# Mutating a minibinder against a TPR group 5 protein

The target is Tetratrico peptide repeat group 5 domain-containing protein, possibly a single domain of it.

Target sequence: MMDGVSNELTPELAATIEAGFARRDRANMKPTIDFFEDLLRQHPGNPYVLYEVGGSYDTDGQEEKALEYYERALPGLTGDTKRRCLLQYGSTLRNLGRLDESLELFAKACQEFPESDALRVFKALTLNAAGRHDKALATLLLVIADRIDTPEIKRYEASIRGNADYLATR

Starting binder: MTREEMVEIALALVEWLGRLPELSRDERIDLRDGVVELLGSAFSDEDDRDDDGAGGFTPEEERQLRRAAYDAANR

Structure prediction before any mutation:
Amino acid sequence: MMDGVSNELTPELAATIEAGFARRDRANMKPTIDFFEDLLRQHPGNPYVLYEVGGSYDTDGQEEKALEYYERALPGLTGDTKRRCLLQYGSTLRNLGRLDESLELFAKACQEFPESDALRVFKALTLNAAGRHDKALATLLLVIADRIDTPEIKRYEASIRGNADYLATR
Amino acid sequence: MTREEMVEIALALVEWLGRLPELSRDERIDLRDGVVELLGSAFSDEDDRDDDGAGGFTPEEERQLRRAAYDAANR
Repeated sequence: MMDGVSNELTPELAATIEAGFARRDRANMKPTIDFFEDLLRQHPGNPYVLYEVGGSYDTDGQEEKALEYYERALPGLTGDTKRRCLLQYGSTLRNLGRLDESLELFAKACQEFPESDALRVFKALTLNAAGRHDKALATLLLVIADRIDTPEIKRYEASIRGNADYLATR
Repeated sequence: MTREEMVEIALALVEWLGRLPELSRDERIDLRDGVVELLGSAFSDEDDRDDDGAGGFTPEEERQLRRAAYDAANR
């Protein structure tokens, strides 16, 4: 039965998703939720559609429901969509106060996507929410030093890295 | 680091976050607000006599940070 179910993000499906997302209205998410739930009925179990249903519920403030969809989506997601799903899942866990779960998720996500600046910064937000303020600041300082190539940051780089090391090793 | 250096670093981070391409506009705004709060807490120092004692950035520093984030997000 399941060998007819596609986990692919075909160009046609991607275009359909994009069209539905473009009509999003944060003040009224019901039409968007209905659209993606109908799309999921057309593509049962498709992880990219599951992700969009979850994101629509998340935008609507239905955070617990969003997590259910993100969890169902993640095993089948790859690439940039997986990274985005992990970011949103970790952030939503933080918003719900499930801080240890968020930290564990972001730790794994940063290992899988080590070049994702967004994941590192969202991880710092969770560290801070969990009361790990020194580690949160250390993480942000390292992102700044690693990624921002302005003359101002380059002038301060050694100080930034030294402070990050101090904060991380306390 | 001095307070002046921390403000310059915060400005650079906020501007960079405003241009981070892997985030939606709403995500960039939420991340900016969280980062400003985090950095503001880190700059809090009860020994700083000229601080309001509430910690964080001054109102002028807050305006600078918001302006930088807005300009970066609308580039």

Every structure and every effect on binding here is a computer prediction, not a measurement.

## Helix 1 and helix 2

How does a binder mutant with phenylalanine in place of Trp16, alanine in place of Gly18 and alanine in place of Gly34 rate against the starting design, our first template?

Result: Very harmful to binding, most likely. Trp16, in helix 1, rests against the target's Asp117, Val143, Arg147 and Ile148, while the glycines contribute little contact. The mutant cannot be placed reliably on the target, so its contacts offer no explanation.

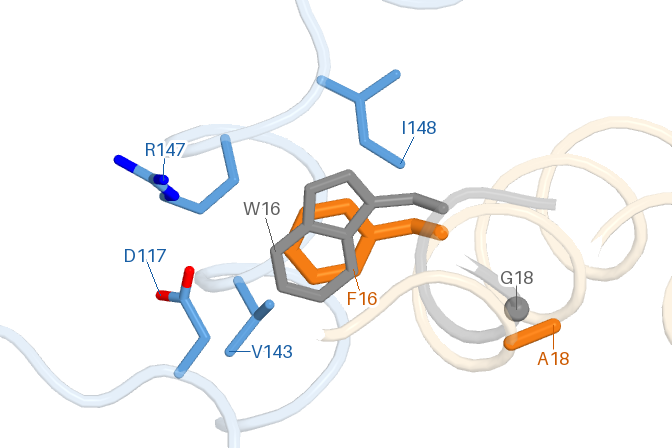
Phenylalanine in place of Trp16 and alanine in place of Gly18, with target Asp117, Val143, Arg147 and Ile148 (old side chains gray, new orange, target blue). Each close-up shows one of several predicted models, with close polar atoms joined by dashes; the text follows the consensus of the predictions, so the two can differ.

Does arginine in place of Asp45, with glycine in place of Ala69, bind more tightly than the template?

Result: Yes, it is predicted to. Asp45, in helix 2, has no lasting contact, whereas the longer arginine lies against the target's His133 and hydrogen-bonds to it. Position 69, in helix 3, stays clear of the target, so arginine is the likelier cause. Both mutations enter the template.

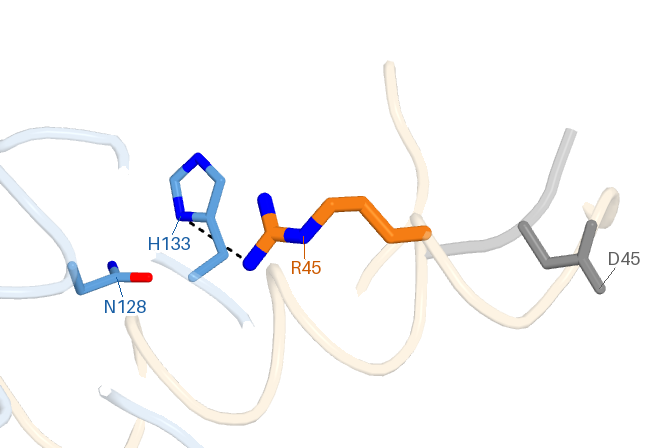
Arginine in place of Asp45, with target Asn128 and His133, the old binder superimposed on the new pose.

Is the effect on affinity of tyrosine in place of Trp16 and glutamine in place of Gly34 positive, negative or null?

Result: Positive, as modelled. Tyrosine keeps an aromatic ring against the target's Asp117, Arg147 and Ile148 and adds a hydrogen bond to Asp117. Gln34, in helix 2, leans on target Leu125, which glycine only grazes. Either gain may offset the contacts lost elsewhere, including the binder's Glu8 salt bridge to Arg155. Both mutations are kept.

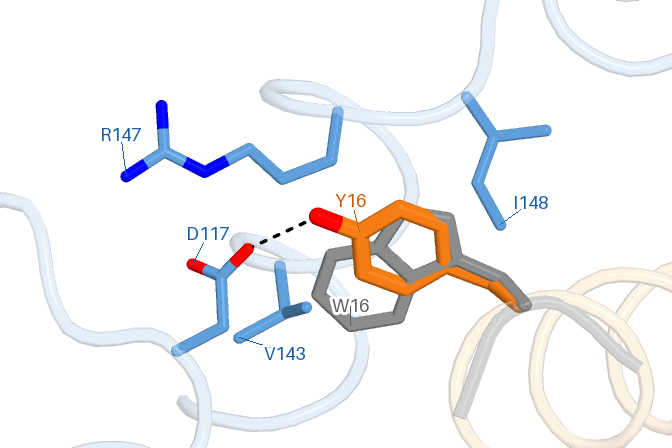
Tyrosine in place of Trp16, with target Asp117, Val143, Arg147 and Ile148.

How do lysine in place of Met6, leucine in place of Ile9 and arginine in place of Glu15 rate?

Result: Probably beneficial to binding. Leu9 covers the target's Ile144 and Ile160 just as isoleucine does, and the other two helix 1 positions have no stable contact before or after. The binder's Arg45 regains its intermittent bond to His133, but the contacts do not clearly explain the improvement. All three join the template.

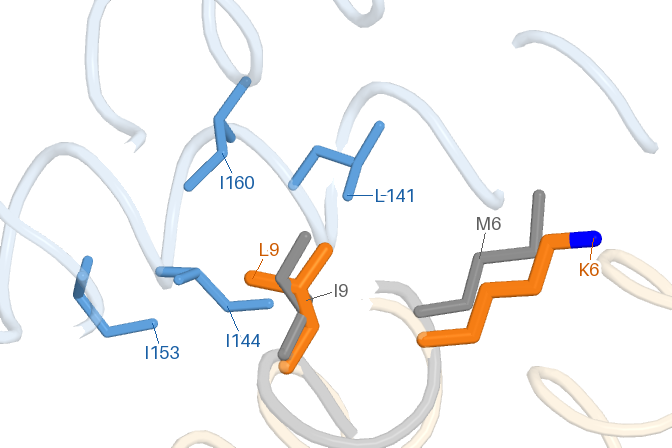
Leucine in place of Ile9 and lysine in place of Met6, with target Leu141, Ile144, Ile153 and Ile160.

## The loop and the helices on either side

With methionine in place of Leu20 and leucine in place of Tyr70, does the binder hold the target more tightly?

Result: No, predicted binding is about as tight. Met20, in the loop after helix 1, sits against the target's Asp117 and Ala118 as leucine does, which suggests that either flexible, nonpolar side chain fits. Position 70, in helix 3, remains outside the interface. The template is unchanged.

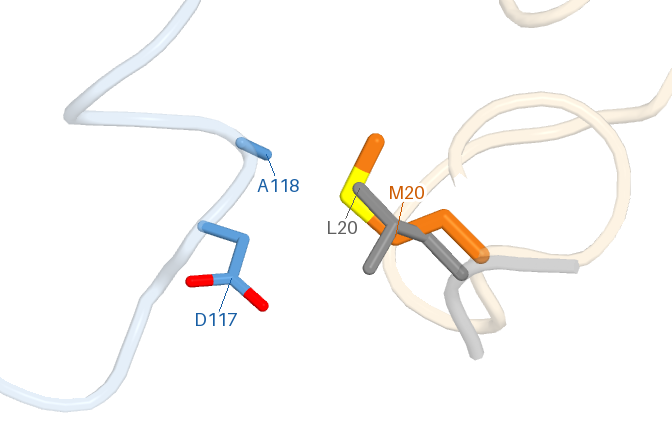
Methionine in place of Leu20, with target Asp117 and Ala118.

Which way does affinity move with methionine in place of Leu13, methionine in place of Phe43 and arginine in place of Glu46?

Result: The computed effect is negative. Met13 preserves leucine's contacts with the target's Leu140 and Ile144, and position 46 only brushes Leu137 either way. Met43, however, gives up phenylalanine's contact with Leu137, and the binder's Leu38 and Leu39 slip off Leu125 and Leu140. Looser hydrophobic packing along helix 2 may be the cost. The template stays.

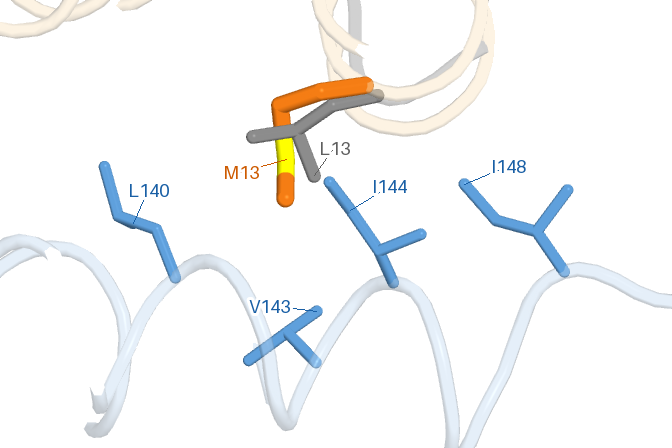
Methionine in place of Leu13, with target Leu140, Val143, Ile144 and Ile148.

How do arginine in place of Glu8 and asparagine in place of Arg45 rate?

Result: Neutral for binding, most likely. Glu8 only skims the target's Glu152 and Tyr156, while Arg8 settles against the oppositely charged Glu152. The shorter Asn45 loses the hydrogen bond to His133. A gain and a loss may cancel, or both may be minor. Neither mutation is kept.

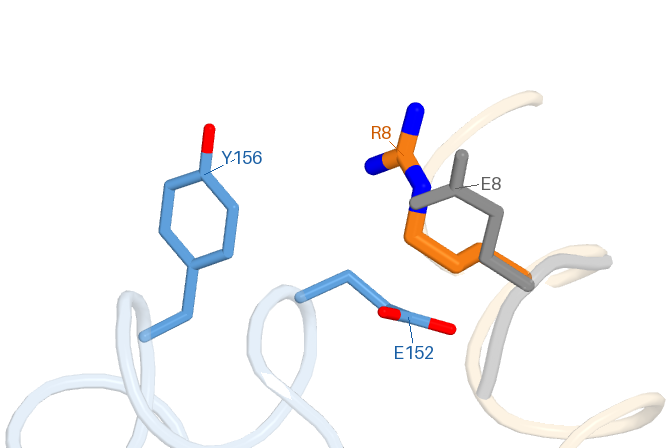
Arginine in place of Glu8, with target Glu152 and Tyr156.

Does histidine in place of Leu9, with glutamine in place of Glu27, tighten binding?

Result: No, the prediction is about level with the template. His9 leaves the target's Ile144 but keeps Ile160 and reaches Ile153 and Tyr156, so the new contacts may replace the old one. Position 27, in helix 2, swaps a glancing contact with target Gln88 for one with Leu87. The template stands.

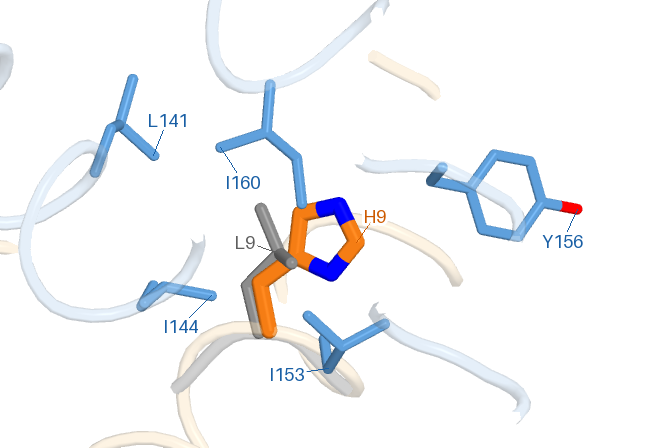
Histidine in place of Leu9, with target Leu141, Ile144, Ile153, Tyr156 and Ile160.

Do valine in place of Glu22 and methionine in place of Leu39 raise affinity, lower it or leave it alone?

Result: They are predicted to lower it sharply. In the template, the loop's Glu22 forms a salt bridge with the target's Arg83 and hydrogen bonds to Ser116 and the backbone of Asp117 and Ala118, while Leu39 touches Leu140. No dependable pose emerges for the mutant. Valine's side chain can make none of those polar bonds, making it the main suspect, though Met39 may contribute. Both are dropped.

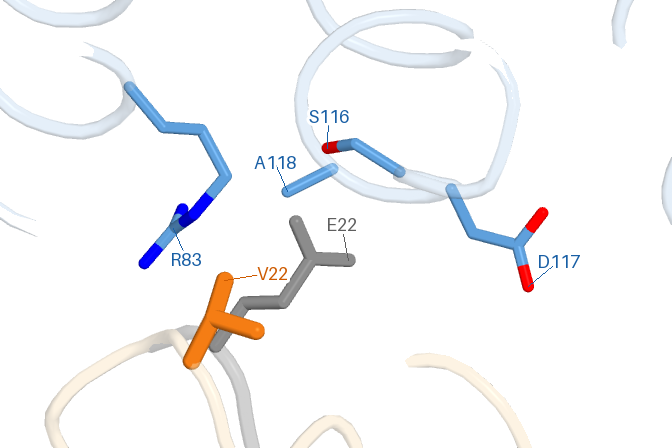
Valine in place of Glu22, with target Arg83, Ser116, Asp117 and Ala118, the mutant superimposed on the template's pose.

How do phenylalanine in place of Leu20 and arginine in place of Glu46 rate?

Result: Strongly harmful to predicted binding. Phe20 still meets the target's Asp117 and Ala118. Arg46 loses a faint contact with Leu137, and its neighbor Arg45 no longer hydrogen-bonds to His133. Adjacent positive charges might unsettle this end of helix 2, but the contact changes seem small for so large a fall. The template is retained.

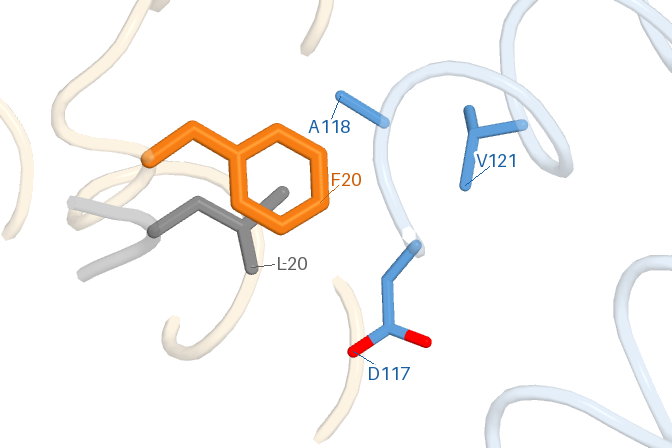
Phenylalanine in place of Leu20, with target Asp117, Ala118 and Val121.

## Positions 16 and 45 and their surroundings

Is binding tighter with alanine in place of Tyr16 and serine in place of Arg45?

Result: No, it is expected to be far weaker. Alanine keeps only the target's Ile148, losing Val143, Arg147 and the hydrogen bond to Asp117. Ser45 makes no steady contact with His133. Shortening both side chains probably strips support from two separate sites. Neither mutation is adopted.

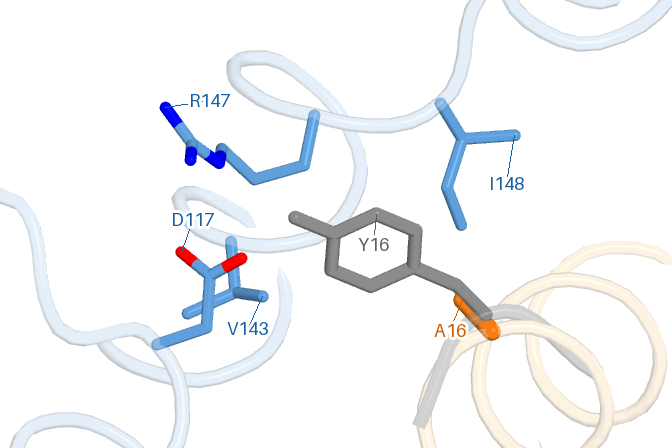
Alanine in place of Tyr16, with target Asp117, Val143, Arg147 and Ile148.

What is the effect on affinity of isoleucine in place of Leu11, phenylalanine in place of Tyr16 and glycine in place of Gln34?

Result: Strongly negative, by prediction. Phe16 touches the same target residues as tyrosine but lacks the hydroxyl that bonds to Asp117. Gly34 all but lets go of Leu125, and position 11 stays off the target. The binder's Glu22 also loses its bonds to the target backbone, and Arg45 its bond to His133. Both Phe16 mutants fare badly, hinting that a ring alone is not enough, though both also carry a small residue at 34. The template is kept.

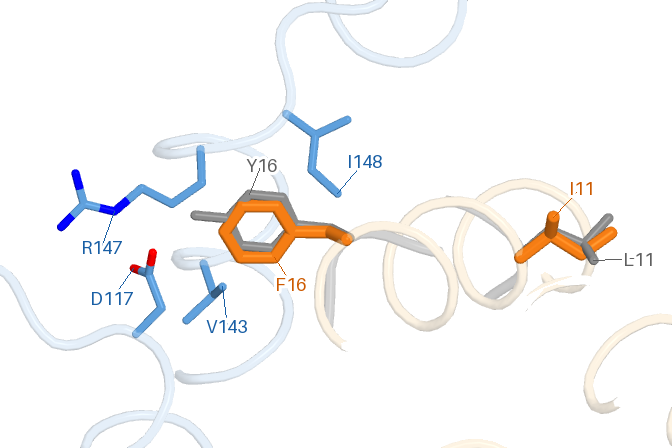
Phenylalanine in place of Tyr16 and isoleucine in place of Leu11, with target Asp117, Val143, Arg147 and Ile148.

How do isoleucine in place of Leu9, aspartate in place of Glu22 and aspartate in place of Arg45 rate?

Result: Likely harmful to binding. Asp22 keeps the salt bridge to the target's Arg83 and gains a backbone hydrogen bond with Arg84, but seems too short for Ser116, Asp117 and Ala118. Ile9 loses Ile144, and Asp45 loses His133. Any of these could contribute, and none is carried forward.

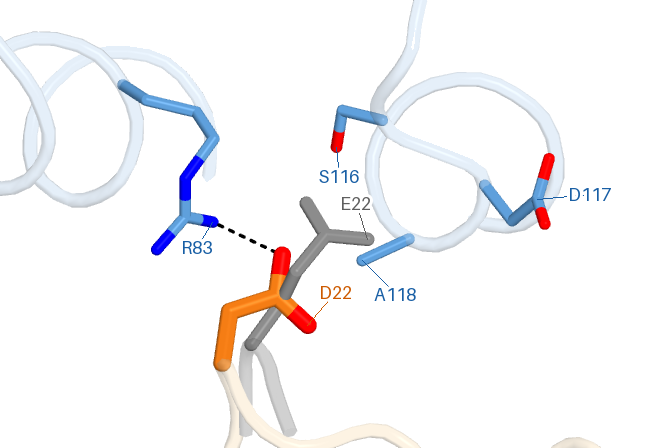
Aspartate in place of Glu22, with target Arg83, Ser116, Asp117 and Ala118.

## Nonpolar contacts in the loop and helices

Does phenylalanine in place of Leu20, with serine in place of Arg45, bind more tightly?

Result: No, less tightly in the prediction. Phe20 adds the target's Val121 to its contacts with Asp117 and Ala118, while Ser45 abandons His133. The extra contact apparently fails to repay that loss, or the rigid ring is itself a poor fit. The template does not change.

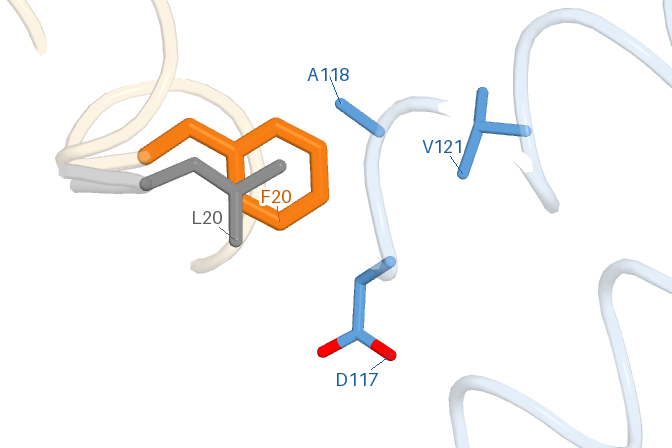
Phenylalanine in place of Leu20, with target Asp117, Ala118 and Val121.

Is the effect on affinity of lysine in place of Leu9 and tyrosine in place of Leu39 positive, negative or null?

Result: Negative, as computed. Lys9 keeps the target's Ile160 but loses Ile144, without the replacement contacts histidine makes, and brings a charge to a hydrophobic patch. The bulkier Tyr39 trades Leu140 for Leu137, Leu141 and Ile144. Either the charge or the bulk may be responsible, and both mutations are discarded.

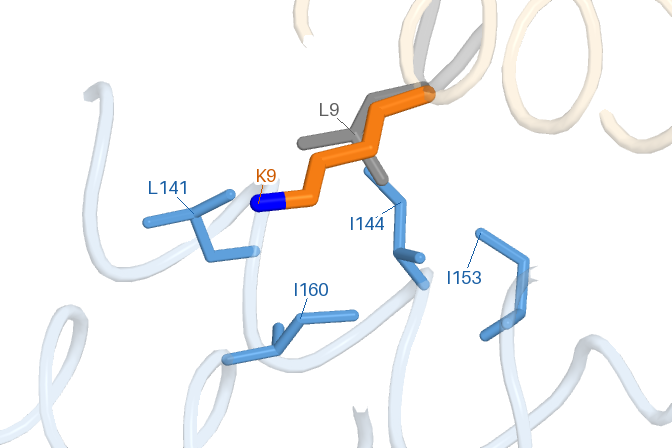
Lysine in place of Leu9, with target Leu141, Ile144, Ile153 and Ile160.

## What the target wants

The best design carries Lys6, Leu9, Arg15, Tyr16, Gln34, Arg45 and Gly69. It has a confidently modelled interface and is predicted to bind far better than the start.

Final binder: MTREEKVELALALVRYLGRLPELSRDERIDLRDQVVELLGSAFSREDDRDDDGAGGFTPEEERQLRRAGYDAANR

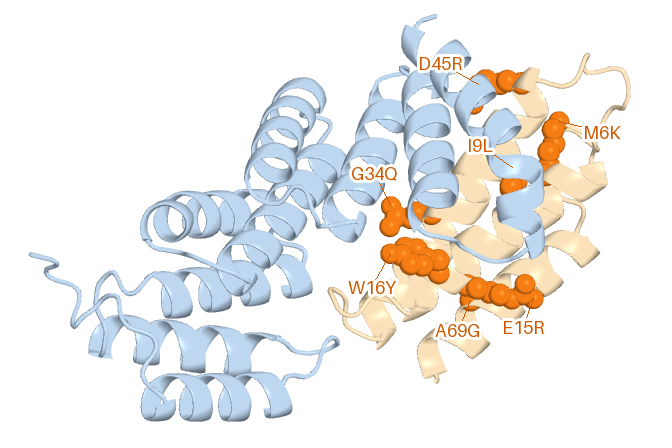
The final complex, with the target pale blue, the binder pale orange and side chains that differ from the start as orange spheres.

The predictions favor a hydrophobic core with a few polar anchors, although every mutant combines mutations, so each preference is an inference. In the binder's helix 1, Leu9, Ala12 and Leu13 cover the target's Leu140, Ile144, Ile148, Ile153 and Ile160, with histidine apparently tolerated at 9. The binder's Leu23, Leu31, Gln34, Leu38, Leu39, Ala42 and Phe43 cover the surface running from target Phe122 and Leu125 to Leu137 and Leu140. Leucine or methionine suits binder position 20.

For anchors, the predictions favor a hydrogen-bonding aromatic at binder position 16, with tyrosine reaching target Asp117, and an acid at 22 long enough to engage both Arg83 and the Ser116 to Ala118 stretch. Arginine at 45 adds His133, though a mutant with asparagine there holds level.

Best avoided, going by the company they keep in mutants predicted to bind less well, are alanine or phenylalanine at 16, valine or aspartate at 22, lysine at 9, phenylalanine at 20, methionine or tyrosine at 39, methionine at 43, serine or aspartate at 45, and arginine at 46.